The target was the small ribosomal subunit protein uS17m from Schizosaccharomyces.

Target sequence: MKLNYVGIVISRAMPKTAKVRVAKEKFHPVVKKYVTQYQNYMVQDDLNCNVGDAVTIQPCRPRSATKRFEIIKILSTANRMSPASEISKE

Starting nanobody, numbered sequentially along its chain: QVQLVESGGGLVQAGGSLRLSCVVSGSISDLLREGWYRQAPGKQRELVAAIILGFTTRYVDSVKGRFTISKDNAKKTVYLQMNSLKPEDTADYFCNLFIQEDYGTEVWGQGTQVTVSS

A model of the two together, with the target as the first chain:
């Protein structure tokens, strides 16, 4: 059983916290085919990822009521070298 | 296997326009991000524009208002419309996909050169 998921960072509204959207396959009994569904995870982001980055997340000890995953790897960066992302908080 | 073929590059005068195309072949099940990157000589490759999860677009600040990323799902093609081109836009432009397949797979095209003369 895989414990790691791959997803895209869709927001970073709070410090060291990212929302990551993961695509999952689900069998649809009406269409009788597997379809893609998305699930959002609130994750610990110690890597300071950017919105649009492709990342690997894994389970971690609970960091809050909703934060039970952490980012462990950036698989593909959207724009990591922007000076604005290093300085801007909004 | 997924393959990307770029076209539409070339030489254009400053202020001109080009439209890059990226035709996607092969089977794609879980497309997470589609994008255009560029790399000028002696510079790092940078993201220019992306479509995230099929609908959210992002641009590097230097191209906002001038470049537009779009796609045609029926033709399996990703476009980059480049208007008001500047010499600073001169670079190799690469199509890039990120798909969910097998712990995440990144696919690159071969690149197409854009040269903007003053």

All structures and outcomes described here were computed predictions, not experimental measurements.

## Variant 1: R58Y/G104F

Next to the starting design, the R58Y/G104F variant was predicted to bind worse. Binder R58 in CDR2 had only grazed target V51, as G104 in CDR3 had target V6. The variant could not be placed reliably, so contacts did not explain the loss, and the starting design was kept.

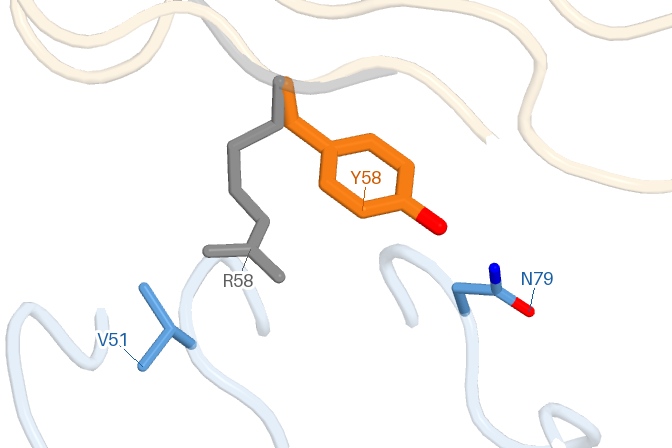
R58Y laid onto the earlier pose near target V51 and N79, with the old side chain gray, the new one orange and target residues blue. Dashes in these pictures mark polar contacts in a single prediction; only those that persist from model to model count as bonds in the text.

## Variant 2: D30R/F98N/G104F

With D30R/F98N/G104F, the binder was expected to grip more tightly than the starting design. In CDR1, D30 had held a negative charge near target E25, whereas R30 formed a salt bridge with it and lay against target A23. In CDR3, N98 gave up the packing of F98 for a hydrogen bond to target S76, while F104 took over the hydrophobic contacts with target V6, A54 and L75. Replacing repulsion with attraction plausibly helped, although no mutation was isolated. All three were carried forward.

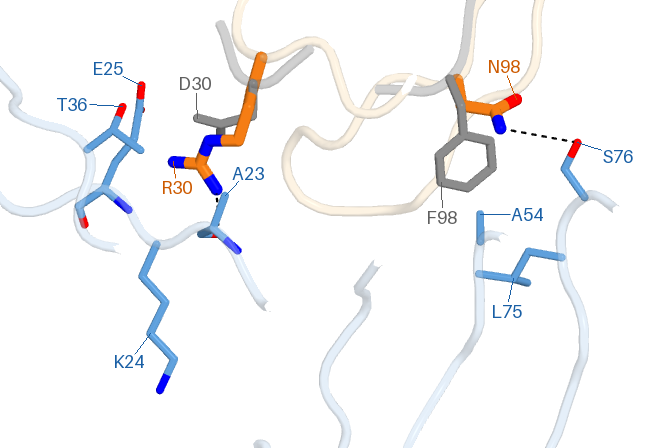
D30R and F98N with target A23, E25, A54, L75 and S76.

## Variant 3: R30Y/L53S/F104S

In silico, R30Y/L53S/F104S lowered affinity far below that of the best design so far, and it was discarded. It removed the charge paired with target E25, the CDR2 leucine against target I8 and R21, and the ring covering target V6, A54 and L75. No dependable pose emerged, but small polar serines were probably poor substitutes for that packing.

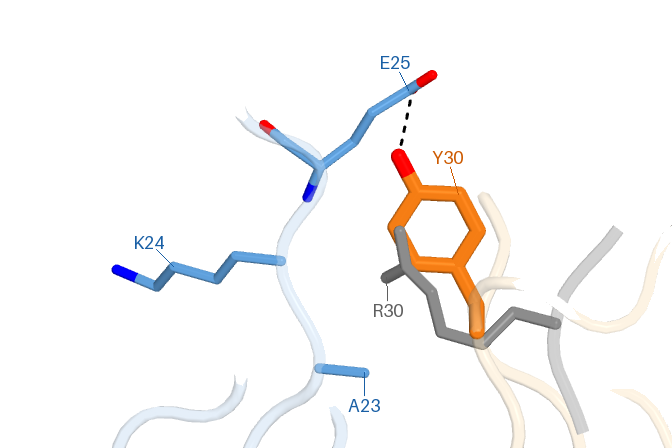
R30Y with target A23, K24 and E25.

## Variant 4: R30V/L32M/R33N

R30V/L32M/R33N yielded a binder predicted to grip far less firmly than the best design so far. Within CDR1, L32 had made little contact, but R30 had paired with target E25, and R33 had hydrogen-bonded to target S76 and the G52 backbone. Losing these polar links may have mattered, though the new binding geometry was uncertain. None of the mutations was kept.

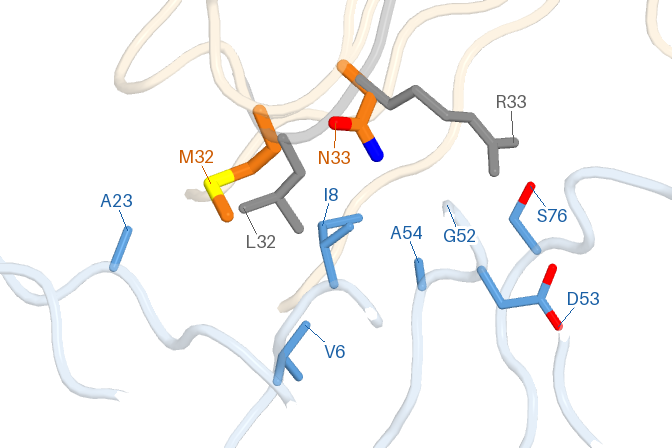
R33N and L32M laid onto the earlier pose near target V6, I8, G52 and S76.

## Variant 5: T56L/T57F

With T56L/T57F, the modelled target was held more tightly than by the best design so far. Neither CDR2 threonine had made a lasting contact. L56 now rested on target I10, a natural pairing of aliphatic side chains, while F57 brushed target S82, P83 and A84. Elsewhere, the binder's L47 backbone gained a hydrogen bond to target N79, and its Y37 and D61 lost theirs to target S76 and S82. Both mutations were retained.

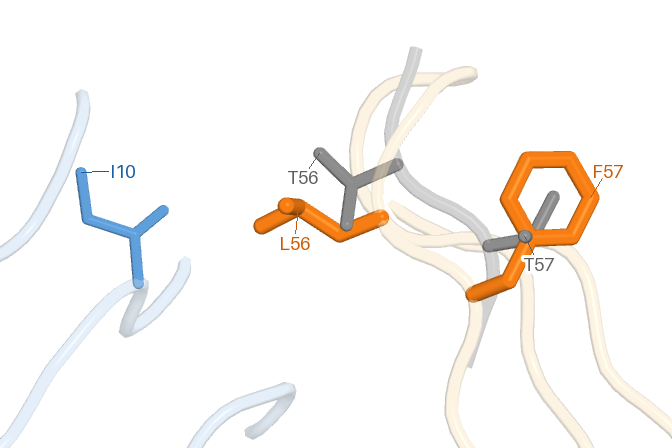
T56L and T57F with target I10.

## Variant 6: I52F/R58Y

The model suggested that I52F/R58Y greatly hindered recognition relative to the best design so far. In CDR2, I52 had lain against target I8, V51 and G52, and R58 against target M81, S82 and P83. Without a reliable pose, the loss could not be traced to either new ring, and the pair was dropped.

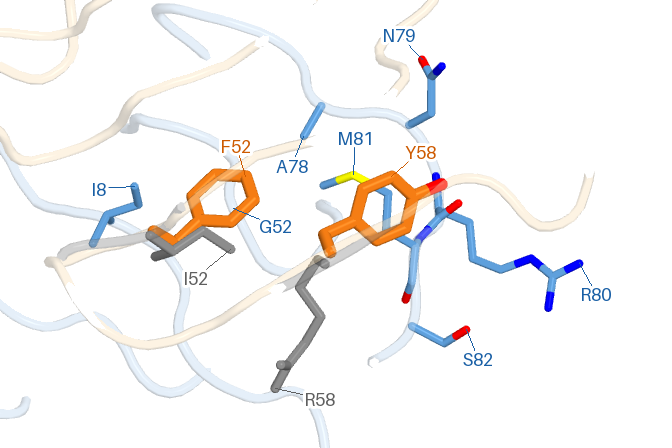
I52F and R58Y laid onto the earlier pose near target I8, G52, M81 and S82.

## Variant 7: I28V/F55G/R58Y

Next to the best design so far, the I28V/F55G/R58Y variant was predicted to bind better. Binder position 28 in CDR1 stayed out of steady contact, and F55G in CDR2 removed only a glancing touch on target R21. In a shifted pose, Y58 met hydrophobic target V51 instead of the M81–P83 stretch. Binder L53 gained a backbone hydrogen bond to target R21 and packing on V22, while the binder's L47 backbone switched from target N79 to A78. The gain may have reflected this overall reseating, and all three mutations were kept.

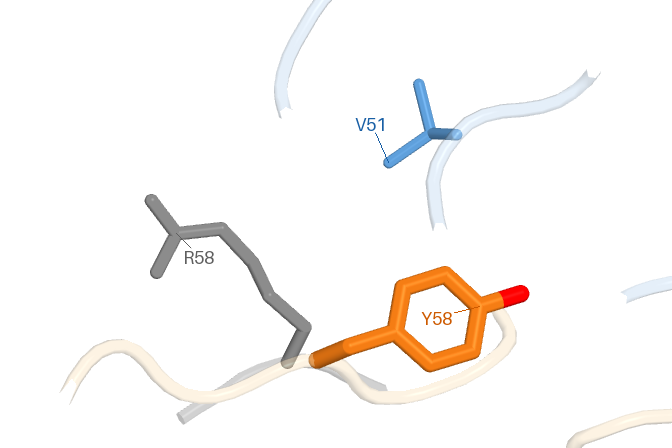
R58Y near target V51, with the old binder laid onto the new pose.

## Variant 8: Y58F/N98D/F104M

Once Y58F/N98D/F104M was made, the predicted grip was far looser than that of the best design so far. Binder Y58 had contacted target V51, F104 had covered target A54 and L75, and N98 had skimmed target A54 and S76. A new charge beside that largely nonpolar patch, or the missing ring at 104, could have been costly, but no trustworthy pose was available to check. The variant was set aside.

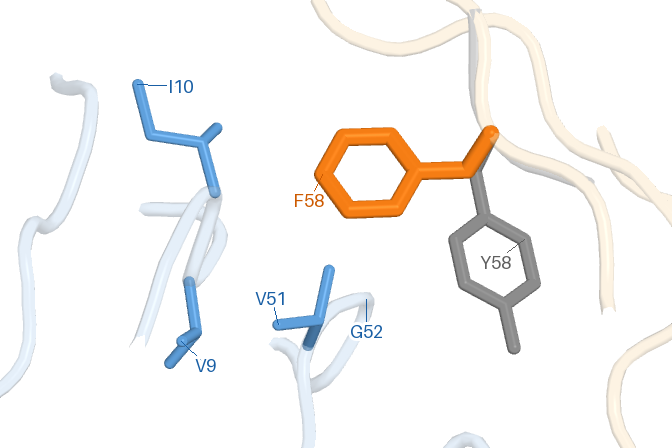
Y58F laid onto the earlier pose near target V9, I10, V51 and G52.

## Variant 9: R33K/G54R/N98L

In silico, R33K/G54R/N98L sharply lowered affinity relative to the best design so far and was not kept. Binder R33 had touched target I8 and hydrogen-bonded to target G52 and S76, whereas G54 in CDR2 and N98 had been marginal. The variant's placement was unresolved, though an arginine at 54 may have been unwelcome near positively charged target R21.

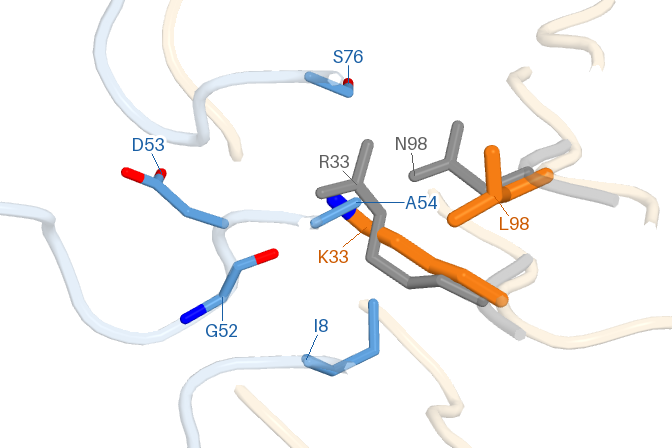
R33K and N98L laid onto the earlier pose near target I8, G52, A54 and S76.

## Variant 10: I52F

I52F alone yielded a binder predicted to grip far less firmly than the best design so far. Where isoleucine had met only target I8, the ring also reached I10, V51 and G52. However, the pose moved, and binder R33, Y37 and L47 lost hydrogen bonds to target S76, T77 and A78, respectively. The added packing apparently did not repay that disruption, so I52 stayed.

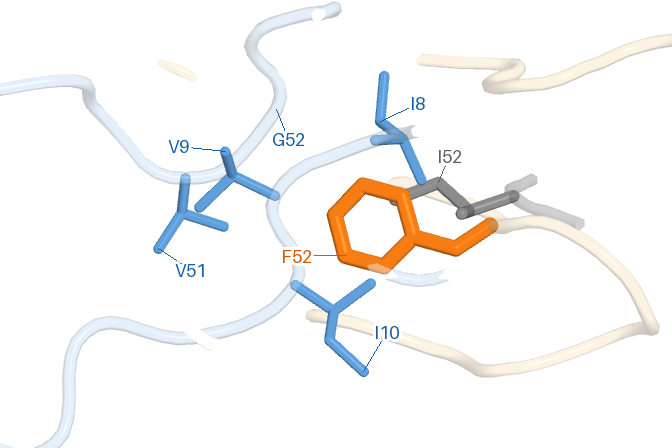
I52F with target I8, I10, V51 and G52.

## Variant 11: R33K

With R33K alone, the modelled target was held more tightly than by the best design so far. K33 lay against target I8 and G52 without the arginine's hydrogen bonds. As the pose shifted, binder R45 reached target M81, binder I52 reached target I10, and binder E106 hydrogen-bonded to the target T77 backbone, although binder R30, Y37 and L47 lost contacts. The slimmer lysine perhaps allowed a better overall fit, and it was carried forward.

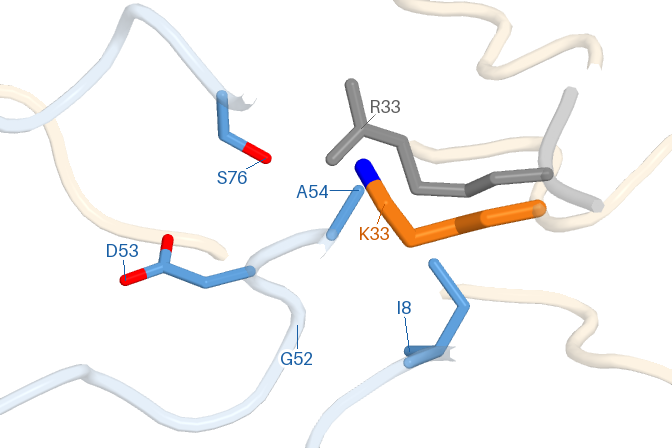
R33K with target I8, G52 and S76.

## Variant 12: I52F

The model suggested that I52F, now made alongside K33, enhanced recognition over the best design so far. The ring extended the isoleucine's contacts with target I8 and I10 to V51 and G52, and binder L53 gained packing on target I8 and A23. Only residue 33 distinguished this sequence from variant 10, suggesting that the pose adopted with lysine could accommodate the larger side chain. F52 was retained.

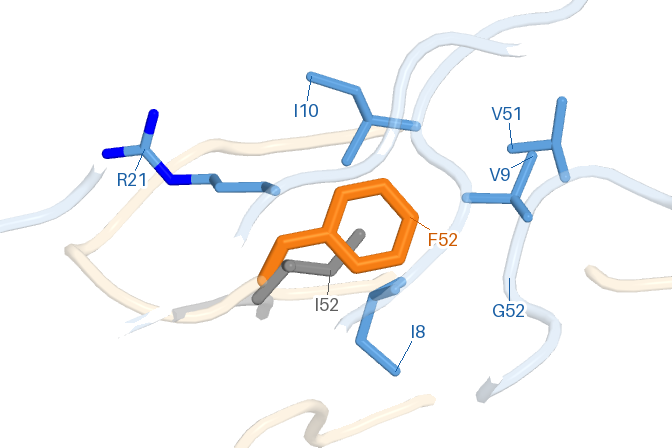
I52F with target I8, I10, R21, V51 and G52.

## Variant 13: L53I/N98V/E106N

Next to the best design so far, the L53I/N98V/E106N variant was predicted to bind far worse and was rejected. In an altered pose, binder positions 32, 53 and 98 all lost their packing against target I8. In CDR3, N106 made a backbone hydrogen bond with target E86 but lacked the glutamate's bonds to target T77, and binder W108 released target T77 and M81. Erosion at either site could have contributed.

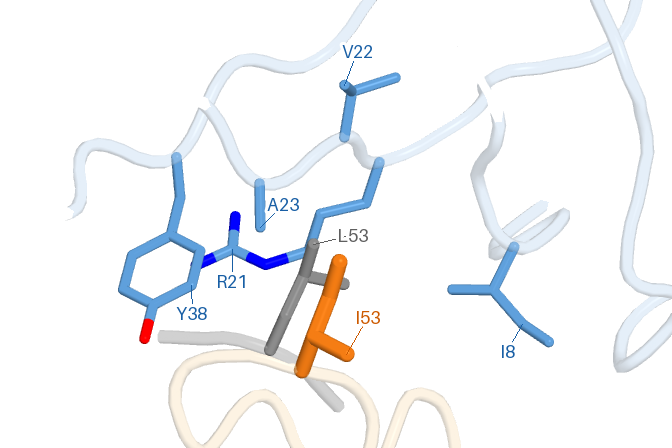
L53I with target I8, R21, V22, A23 and Y38.

## Variant 14: G54K/L56S/F104S

With G54K/L56S/F104S, the binder was expected to grip far more loosely than the best design so far, which was therefore unchanged. Serines replaced the leucine on target I10 and the ring on target A54, L75 and S76, while lysine replaced the glycine near target R21 and Y38. Lost hydrophobic cover and charge repulsion were plausible causes, but the complex could not be modelled with confidence.

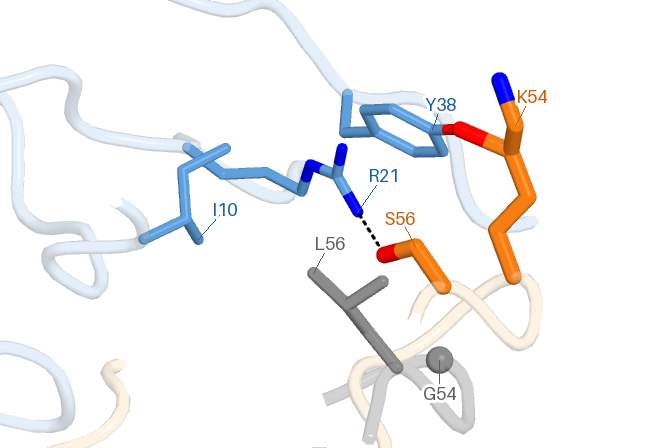
G54K and L56S with target I10, R21 and Y38.

## Variant 15: R30F/G54R

In silico, R30F/G54R reduced affinity greatly relative to the best design so far. Binder F30 still touched target E25 but could not form the salt bridge, and R54 merely grazed target Y38. The pose also moved, separating binder W108 from target M81. The lost charge pair probably contributed, though the mutations were not tested separately. Neither was kept.

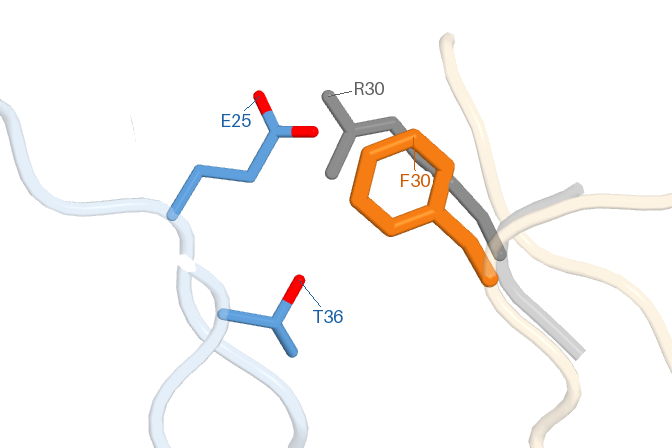
R30F with target E25 and T36.

## Variant 16: L32M/K33N/Y58N

L32M/K33N/Y58N yielded a binder predicted to grip far less firmly than the best design so far. Binder M32 extended its reach from target I8 to V6 and G7, but the shorter N33 lost the lysine's contact with target G52, by then including a backbone hydrogen bond. Binder N58 scarcely reached target V51, and framework R45 and W108 both released target M81. These losses apparently outweighed the gains, and the variant was discarded.

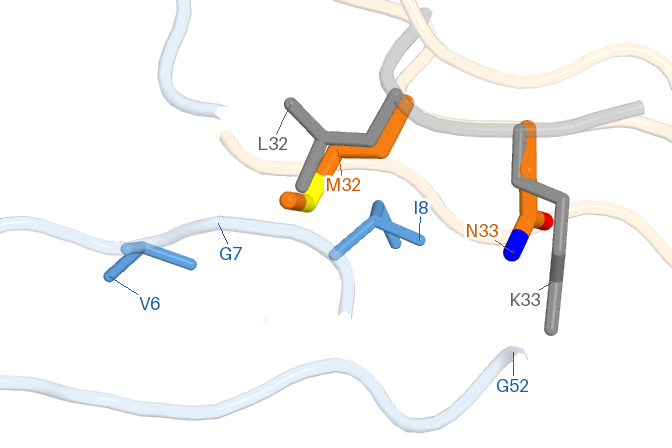
L32M and K33N with target V6, G7, I8 and G52.

## The final design and the target's preferences

Variant 12 was the best overall, combining I28V/D30R/R33K/I52F/F55G/T56L/T57F/R58Y/F98N/G104F. Its interface was modelled confidently, and it was predicted to bind far better than the starting nanobody.

Final sequence: QVQLVESGGGLVQAGGSLRLSCVVSGSVSRLLKEGWYRQAPGKQRELVAAIFLGGLFYYVDSVKGRFTISKDNAKKTVYLQMNSLKPEDTADYFCNLNIQEDYFTEVWGQGTQVTVSS

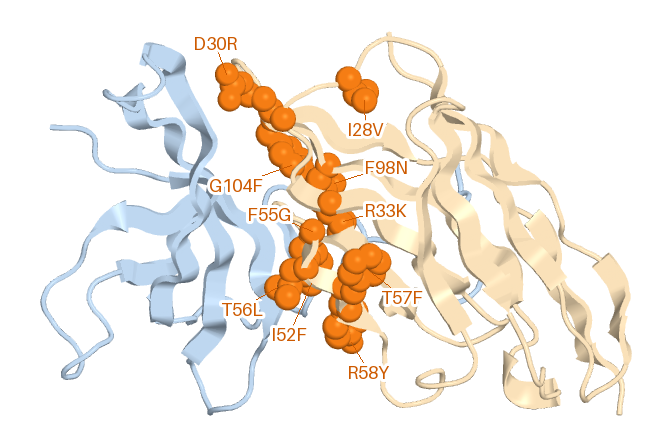
The final complex, with the target pale blue, the binder pale orange and side chains differing from the start as orange spheres.

The predictions favored hydrophobic cover over target I8, I10 and V51, supplied by binder F52, L53, L56 and Y58, and an aromatic ring at binder position 104 against target A54 and L75. They also favored arginine at binder position 30 opposite target E25, lysine at 33 reaching the target G52 backbone, and binder E106 and W108 hydrogen-bonding to target T77.

Phenylalanine at binder position 52 was favored with K33 but strongly disfavored with R33. Variants with serine at binder positions 53, 56 or 104, an uncharged residue at 30, asparagine at 33 or a long cationic side chain at 54 were also disfavored, although each of these was tested only alongside other mutations.